# Mutating a minibinder against a Cytophagales response regulator receiver domain

The target was a response regulator receiver domain-containing protein from Cytophagales.

Target sequence: MNEANTVIYMADDDADDRYFMRLSLQHVYSSVTIVEAMDGPELLALLGNWSQTPKAQPIQVILLDMNMPKLNGLETLRALKANPLLRHIPAVILSTDAQPAQIAIAYQTGASQYLEKPVSYSGLDQIAQTIRSYYIANRID

Starting binder sequence: MSILDRMTDEDLEDFKARTRRDIRFAKEAGAPPDTVALQERVARVLFREIDEAFARNRERRRRGLPPRR

Computed backbone of the complex, before any changes:
């Protein structure tokens, strides 16, 4: 129903990955607004503008692809968590890589979750439902 | 209508399994205790919702209705 202007930010340099994730998020929550960035610097610039906008709509979660040019997902996460105006926003790392050391560093840096990117529509819908359950349905109302 | 109602029993089972695996990975990776506790707390709510979807799928089959898609 109307969770008026539920806002998610997403950074991923792969346009297809952004497109399919957006479709799945809209599938589980049709009123979601998704602000997309192609890399870490663009995401940080968008969030900088958001943080300086009076009455800006709260951001429910930031989705970060691990592999991005310029600043990868972990470097971007570090920048987010170093910023007092942004560190409160949950950040989820999405990766094709499930190496224990990388997962550990992500959580040590402040990730709320580290999720493996699926290769199927059903898997994408499951990720989207996870995001809805963890960061939208239980935090808004 | 919940997206869970569009999932087959097999999809719902897989969803539970993936959720358990993700939490296990967080624990093994040494995620902060509060982070793991939050993931576990929300997973319990999610699993209850999944079980309700299982029940709705079973009731539809009992009544001869097609799976929701």
């Amino acid at each position: 129903m109307n969770e008026a202007n539920t806002v998610i930010y997403m950074a991923d340099d792969d346009a297809d990955d952004r497109y399919f994730m957006r479709l799945s998020l809209q599938h589980v929550y049709s009123s979601v607004t998704i602000v997309e960035a192609m890399d870490g610097p663009e995401l940080l610039a968008l969030l900088g503008n958001w943080s300086q906008t009076p009455k800006a709509q709260p951001i429910q979660v930031i989705l970060l692809d691990m592999n991005m040019p310029k600043l990868n997902g972990l470097e971007t996460l570090r920048a987010l968590k170093a910023n007092p105006l942004l560190r409160h926003i949950p950040a989820v790392i999405l990766s094709t890589d499930a190496q224990p050391a990388q997962i550990a560093i992500a959580y040590q840096t402040g990730a709320s979750q580290y999720l493996e990117k699926p290769v199927s529509y059903s898997g994408l819908d499951q990720i989207a439902q996870t995001i809805r359950s963890y960061y939208i349905a239980n935090r808004i109302d | 209508m919940s997206i869970l109602d569009r999932m087959t029993d097999e999809d719902l089972e897989d969803f539970k399994a993936r959720t358990r695996r993700d939490i296990r990975f967080a624990k093994e990776a040494g995620a902060p205790p509060d982070t793991v506790a939050l993931q576990e707390r929300v997973a319990r709510v999610l699993f209850r919702e999944i079980d309700e979807a299982f029940a709705r799928n079973r009731e539809r089959r009992r009544r001869g209705l097609p799976p929701r898609r």

Every structure and every verdict on binding here came from computational prediction, and none from measurement.

## Variant 1: p.Ala29Ser

Let's begin in the binder's first helix, where Ala29 rested against target Ile103 and Ala104. With serine there, predicted affinity fell sharply, and the complex could not be modelled with confidence. A hydroxyl probably fitted poorly against these nonpolar side chains. The starting design remained the incumbent, our running best.

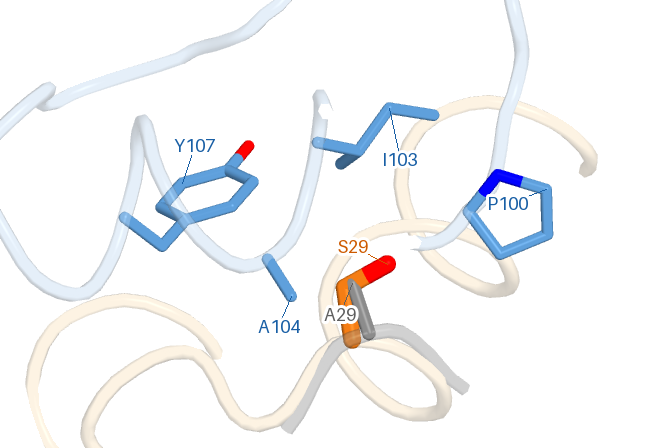
p.Ala29Ser near target Ile103 and Ala104, with the old side chain gray, the new one orange and target residues blue. The close-ups each come from a single predicted structure, whose polar contacts are dashed; some don't hold up in repeat predictions, and the text doesn't count them.

## Variant 2: p.Asp11Glu

Binder Asp11, also in the first helix, hydrogen-bonded to target Ser122 and, through its backbone, to target Gln126. Lengthening it brought a steep fall in predicted affinity. No reliable pose emerged, so we cannot say what became of those bonds.

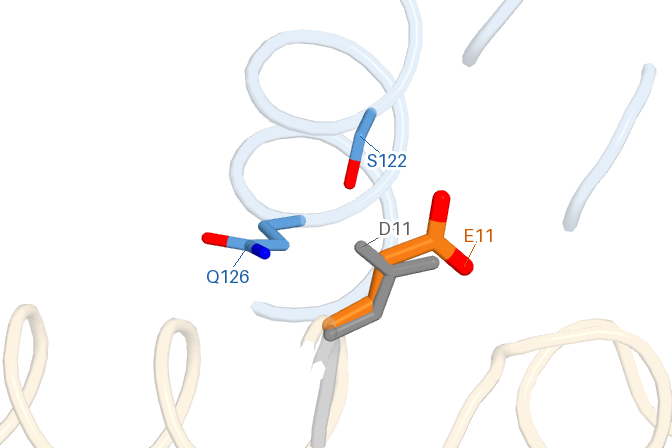
p.Asp11Glu laid onto the incumbent's pose, with target Ser122 and Gln126.

## Variant 3: p.Asp11Asn/p.Arg18Lys/p.Ile23Leu/p.Glu49Tyr

Here binder Asp11 changed along with Arg18, which hydrogen-bonded to target Gln126. The other binder residues were peripheral: Ile23 grazed target Tyr134, and Glu49, in the second helix, brushed target Gln129 and Ser133. Predicted affinity fell heavily. The binder's placement became uncertain, and this variant could not single out a cause.

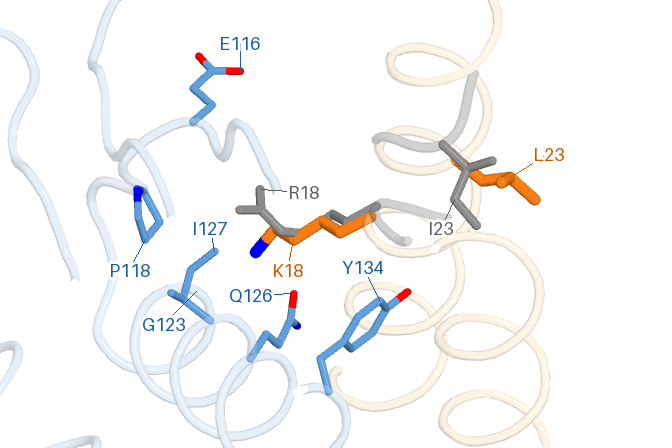
p.Arg18Lys and p.Ile23Leu laid onto the incumbent's pose, near target Gln126 and Tyr134.

## Variant 4: p.Arg18Trp

Now take binder Arg18 alone, with its hydrogen bond to target Gln126. Tryptophan sent predicted affinity far down, leaving no trustworthy pose. A rigid ring system presumably could not reproduce the reach and hydrogen bonding of arginine's guanidinium group.

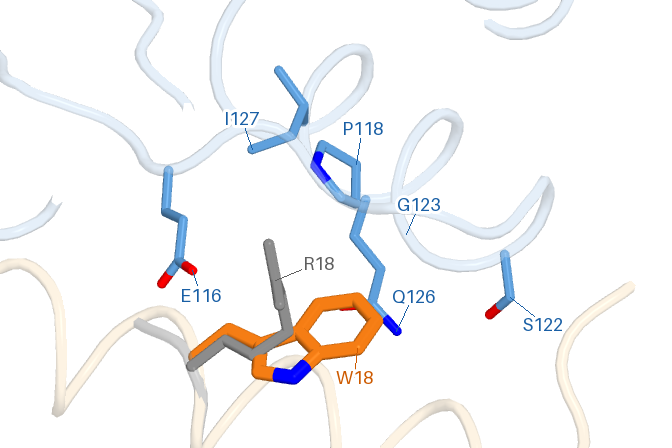
p.Arg18Trp laid onto the incumbent's pose, near target Pro118, Gln126 and Ile127.

## Variant 5: p.Asp22Gln

Further along the first helix, binder Asp22 lay against Leu115 on a target strand. Predicted affinity rose with glutamine, and this variant became the incumbent. Gln22 touched the same leucine, so the likely benefit was a longer, neutral side chain in place of a charge beside a hydrophobic group.

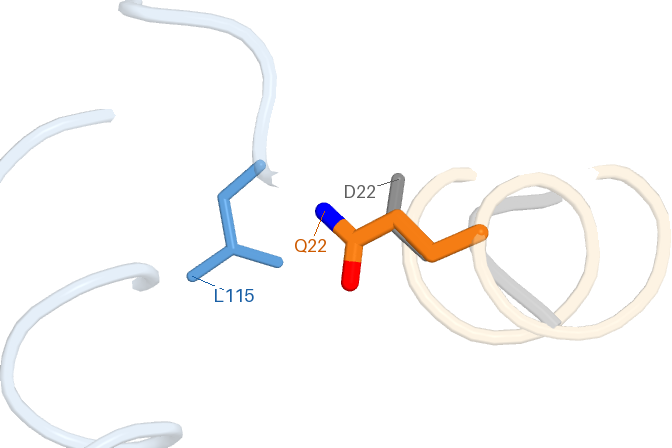
p.Asp22Gln beside target Leu115.

## Variant 6: p.Phe15Tyr

The ring of binder Phe15, in the first helix, leaned on target Gln126 and Gln129. Adding a hydroxyl left predicted affinity essentially level, and the incumbent stayed. Tyr15 kept the packing and added hydrogen bonds to target Thr130 and to the backbones of target Gln126 and Thr130. Perhaps those bonds only repaid the cost of taking the hydroxyl out of water.

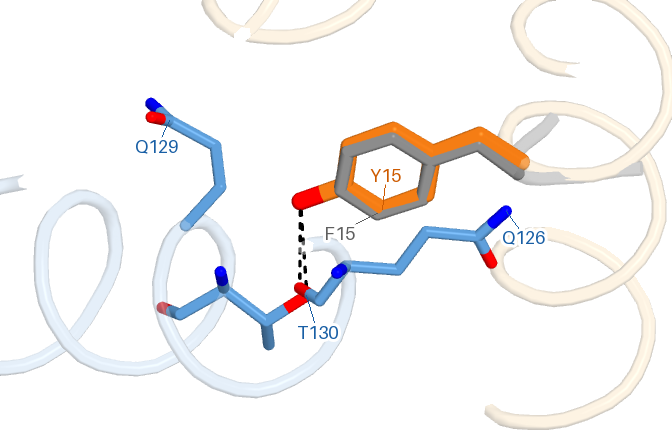
p.Phe15Tyr with target Gln126, Gln129 and Thr130.

## Variant 7: p.Leu38His

Over in the second helix, binder Leu38 made only glancing contact with target Tyr134. Histidine produced a rise in predicted affinity and joined Gln22 in a new incumbent. His38 nestled against target Tyr134 and Ile140 and hydrogen-bonded to their backbones. A ring that could both pack and bond apparently suited the target's tail better than leucine.

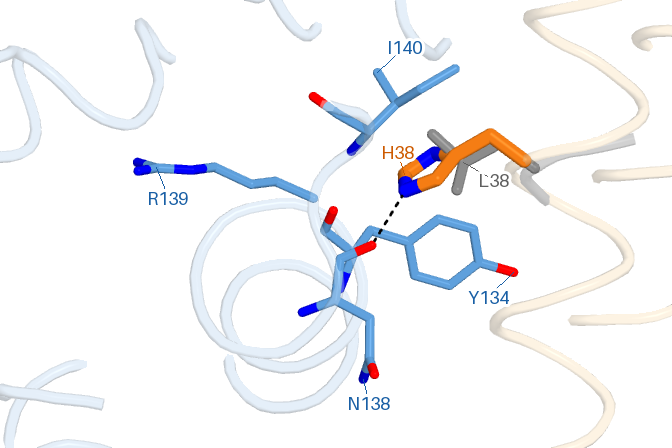
p.Leu38His with target Tyr134, Asn138, Arg139 and Ile140.

## Variant 8: p.Glu49Arg

Binder Glu49, recall, only brushed target Gln129 and Ser133. When its charge was reversed, predicted affinity fell a long way. Arg49 found no lasting partner on the target. Elsewhere, binder Arg21 gained a salt bridge to target Glu116, while binder His38 stopped packing against target Tyr134 and Ile140. The effect may therefore have been indirect.

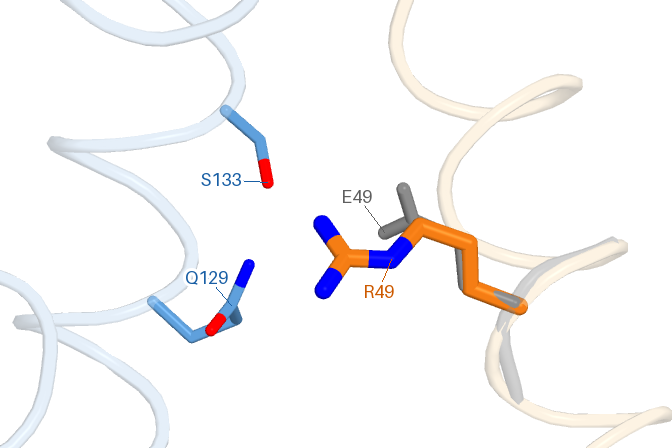
p.Glu49Arg near target Gln129 and Ser133.

## Variant 9: p.Ala29Asp

We return to binder Ala29 and its contact with target Ile103 and Ala104. Aspartate caused a large fall in predicted affinity, and no dependable pose was found. Together with serine, it suggested that this spot had little tolerance for added polarity, added bulk or both.

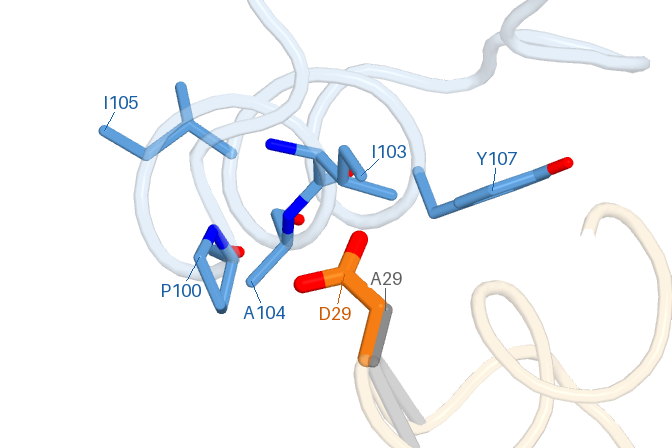
p.Ala29Asp laid onto the incumbent's pose, near target Ile103, Ala104 and Tyr107.

## Variant 10: p.Glu49His

Next, histidine replaced binder Glu49 at the fringe of target Gln129 and Ser133. Predicted affinity fell, though less than with arginine. His49 made no persistent target contact, and binder His38 lost its bond to the backbone of target Tyr134 and its packing against target Tyr134 and Ile140. Again, the effect seemed to reach beyond the mutated site.

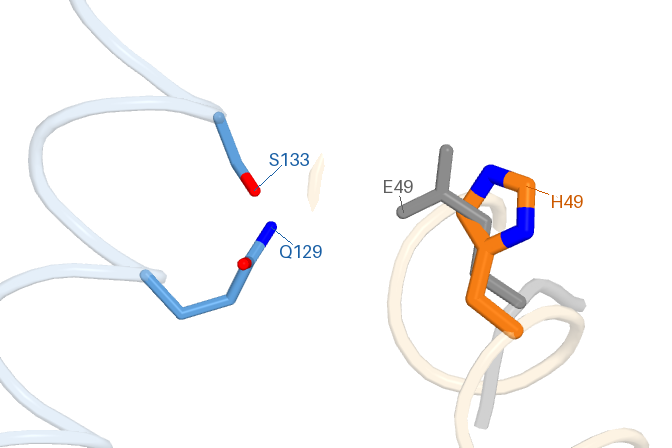
p.Glu49His near target Gln129 and Ser133.

## Variant 11: p.Val42Ile

Binder Val42, in the second helix, sat against target Ser133, Tyr134 and Asn138. With isoleucine, predicted affinity hardly moved, so the incumbent kept valine. Ile42 had the same partners, while binder His38 lost its backbone bond to target Tyr134 and its packing on target Ile140. The extra carbon seemed tolerated but unhelpful.

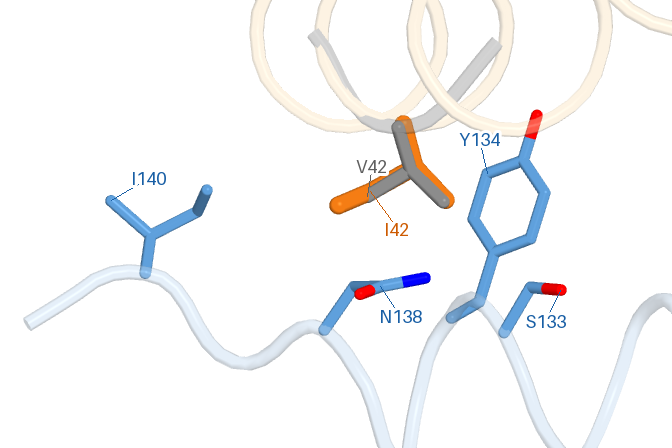
p.Val42Ile with target Ser133, Tyr134, Asn138 and Ile140.

## Variant 12: p.Ile3Leu

In the binder's opening loop, Ile3 touched target His27, Val28, Asp125 and Gln129. Swapping it for its isomer made predicted affinity fall. Leu3 kept those partners except Gln129, and binder His38 no longer packed on target Ile140. Branching close to the backbone probably gave isoleucine the better fit.

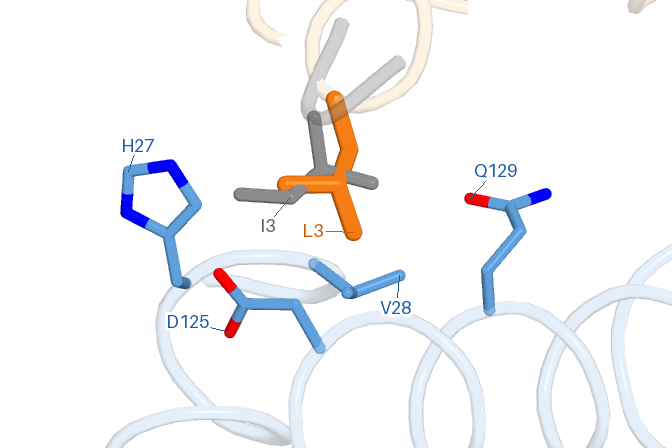
p.Ile3Leu with target His27, Val28, Asp125 and Gln129.

## Variant 13: p.Asp34Glu

Binder Asp34, early in the second helix, had no regular target partner. Predicted affinity held steady with glutamate, and the incumbent stood. Glu34 likewise made no lasting contact. Notice that binder His38 lost its packing on target Ile140 here too, so that loss alone was probably cheap.

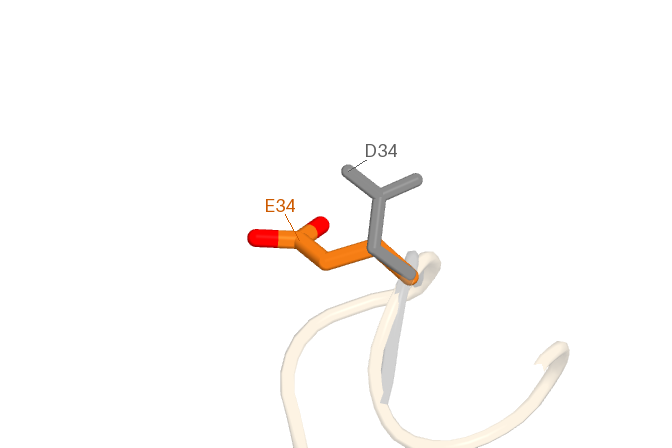
p.Asp34Glu, with no target residue near enough to draw.

## Variant 14: p.Glu49Val

What about valine for binder Glu49, that light contact with target Gln129 and Ser133? Predicted affinity fell steeply, and the binder could not be placed reliably. Valine is neutral, so added positive charge could not be the whole explanation at this position.

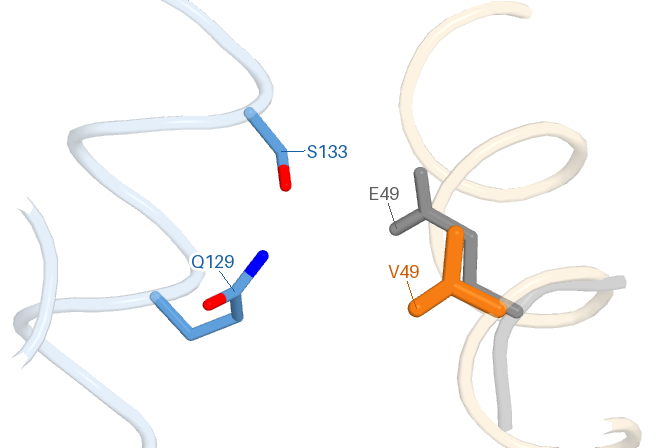
p.Glu49Val laid onto the incumbent's pose, near target Gln129 and Ser133.

## Variant 15: p.Glu49Lys

Lysine then took the place of binder Glu49, at the edge of target Gln129 and Ser133. The fall in predicted affinity was large. Lys49 did not hold onto the target, and binder His38 lost its packing on target Ile140, which hardly explained so much. Glutamate's negative charge may have helped stabilize the arginine-rich binder itself.

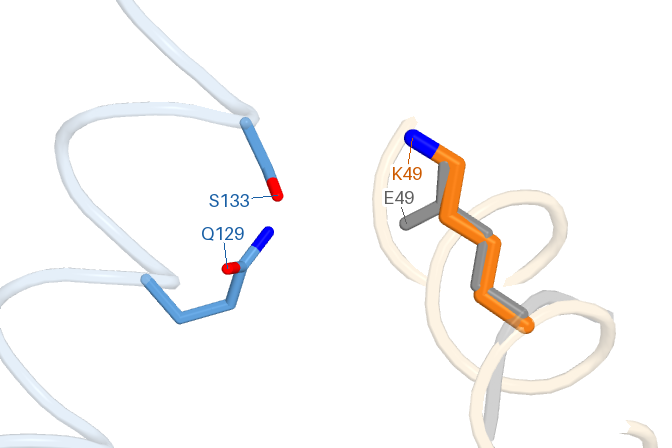
p.Glu49Lys near target Gln129 and Ser133.

## Variant 16: p.Phe15Leu

Back at binder Phe15, leucine replaced the ring lying on target Gln126 and Gln129. Predicted affinity fell substantially. Leu15 still touched both glutamines, and binder Leu4 picked up target Gln129. However, binder Ile3 lost target Asp125, and binder His38 lost its backbone bond to target Tyr134. Since tyrosine had been tolerated, the broad aromatic face was probably what mattered.

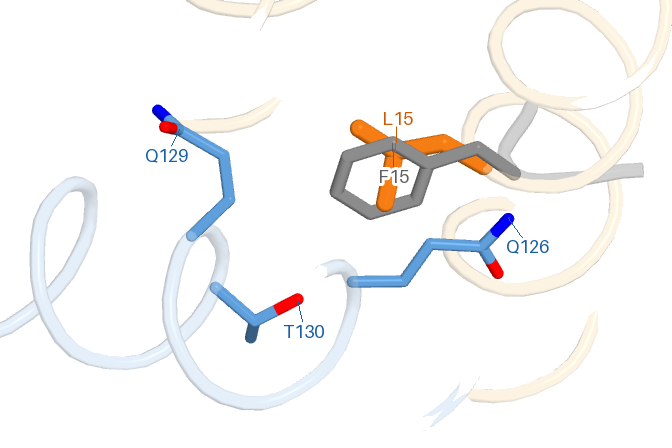
p.Phe15Leu with target Gln126, Gln129 and Thr130.

## Variant 17: p.Phe15Leu/p.Ile23Val/p.Leu46Glu/p.Glu49Gln

This variant changed binder Phe15, against target Gln126 and Gln129, together with lighter contacts. Binder Ile23 skimmed target Tyr134, while binder Leu46 and Glu49 skimmed target Gln129 and Ser133. Predicted affinity fell far below the incumbent's, with no credible pose. Leu15 had been costly alone, but the other mutations' shares could not be separated.

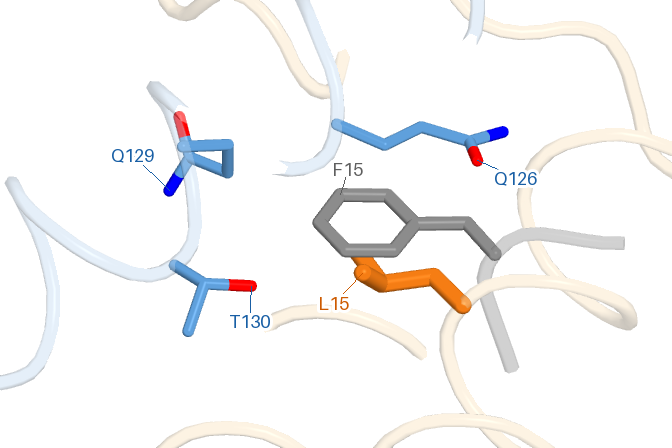
p.Phe15Leu, one of this variant's mutations, with target Gln126, Gln129 and Thr130.

## Variant 18: p.Glu49Tyr

Tyrosine, seen earlier in a combination, now replaced binder Glu49 on its own, beside target Gln129 and Ser133. There was a severe fall in predicted affinity, and the pose was unreliable. Every replacement here had removed the carboxylate, suggesting a role for it that the faint target contacts did not reveal.

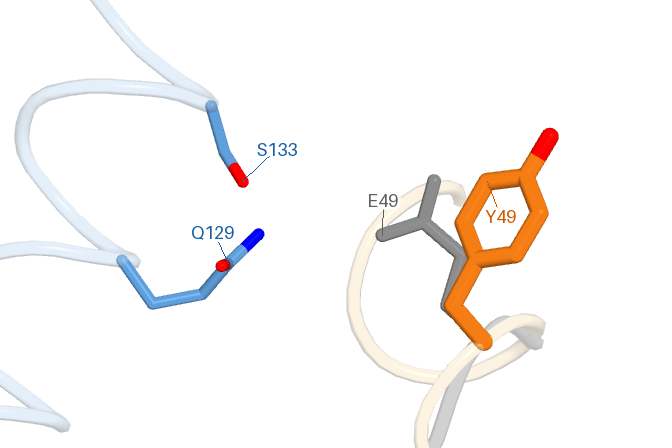
p.Glu49Tyr laid onto the incumbent's pose, near target Gln129 and Ser133.

## Variant 19: p.Met7Phe/p.Asp11Glu/p.Phe15Tyr/p.Phe54Leu

Binder Met7, in the opening loop, rested on target Asp125 and Gln126. Binder Asp11 bonded to target Ser122 and Gln126, and binder Phe15 lay on target Gln126 and Gln129. Binder Phe54, in the second helix, had no stable target contact. Predicted affinity rose, making this the incumbent.

Phe7 extended methionine's packing to target Ser122, and Glu11 kept aspartate's bonds. Tyr15 again added bonds to target Thr130 and the Gln126 backbone, while Leu54 stayed out of contact. Binder Ile3 lost target Asp125, and binder Asp14 lost its bond to target Gln126.

Now remember that Glu11 alone had been very costly, and Tyr15 alone neutral, in earlier incumbents. Their effects seemed to depend on the surrounding sequence, and no single mutation could take the credit.

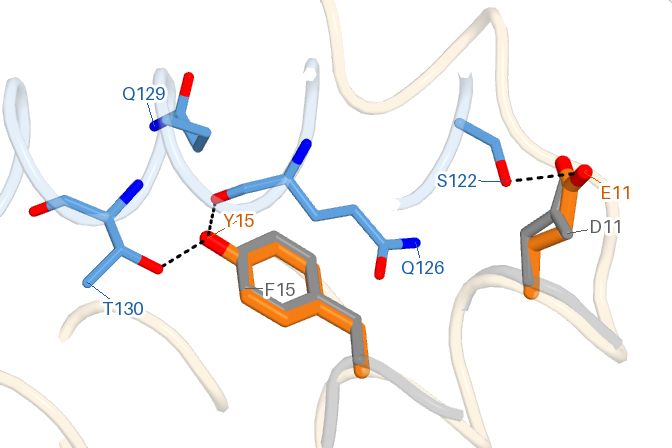
p.Phe15Tyr and p.Asp11Glu with target Ser122, Gln126, Gln129 and Thr130.

## The final design and what the target wanted

Variant 19 was the best design overall, carrying p.Met7Phe/p.Asp11Glu/p.Phe15Tyr/p.Asp22Gln/p.Leu38His/p.Phe54Leu. Its interface was modelled with confidence, and its predicted affinity was far above the starting design's.

Final binder sequence: MSILDRFTDEELEDYKARTRRQIRFAKEAGAPPDTVAHQERVARVLFREIDEALARNRERRRRGLPPRR

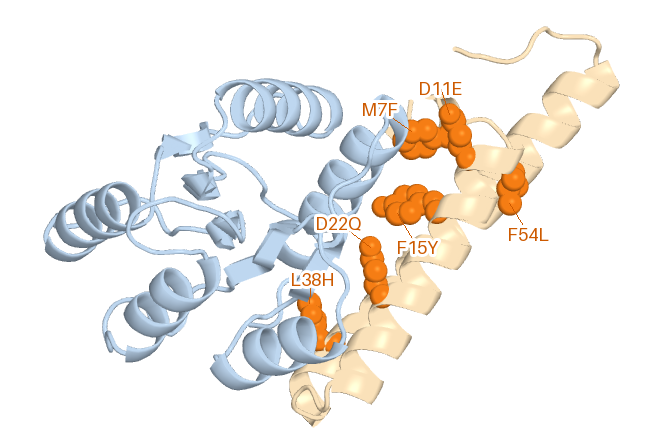
The whole final complex, with the target pale blue, the binder pale orange and side chains that differ from the start as orange spheres.

So what did the predictions favor? Along the target helix bearing Gln126, they favored an aromatic ring at binder position 15 and hydrogen bonding from binder Arg18. An acidic residue at binder position 11 bonded to target Ser122, with its preferred length depending on context. In the binder's opening loop, Ile3 suited target His27 and Val28, and Phe7 packed nearby, though it was never tested alone.

At target Ile103 and Ala104, the predictions favored the small, nonpolar binder Ala29, and at target Leu115, neutral glutamine at binder position 22. Near target Tyr134 and the tail, they favored binder His38 for packing and backbone bonding, with valine or isoleucine at binder position 42. Binder Phe25, Ala26, Ala31, Thr35 and Gln39 also contacted the region around target Ile103 and Tyr107, but were never varied.

The binder changes to avoid, by these predictions, were polar residues at 29, leucine at 3 or 15, tryptophan at 18, and replacing Glu49, which appeared to matter far more than its slight contact with the target suggested.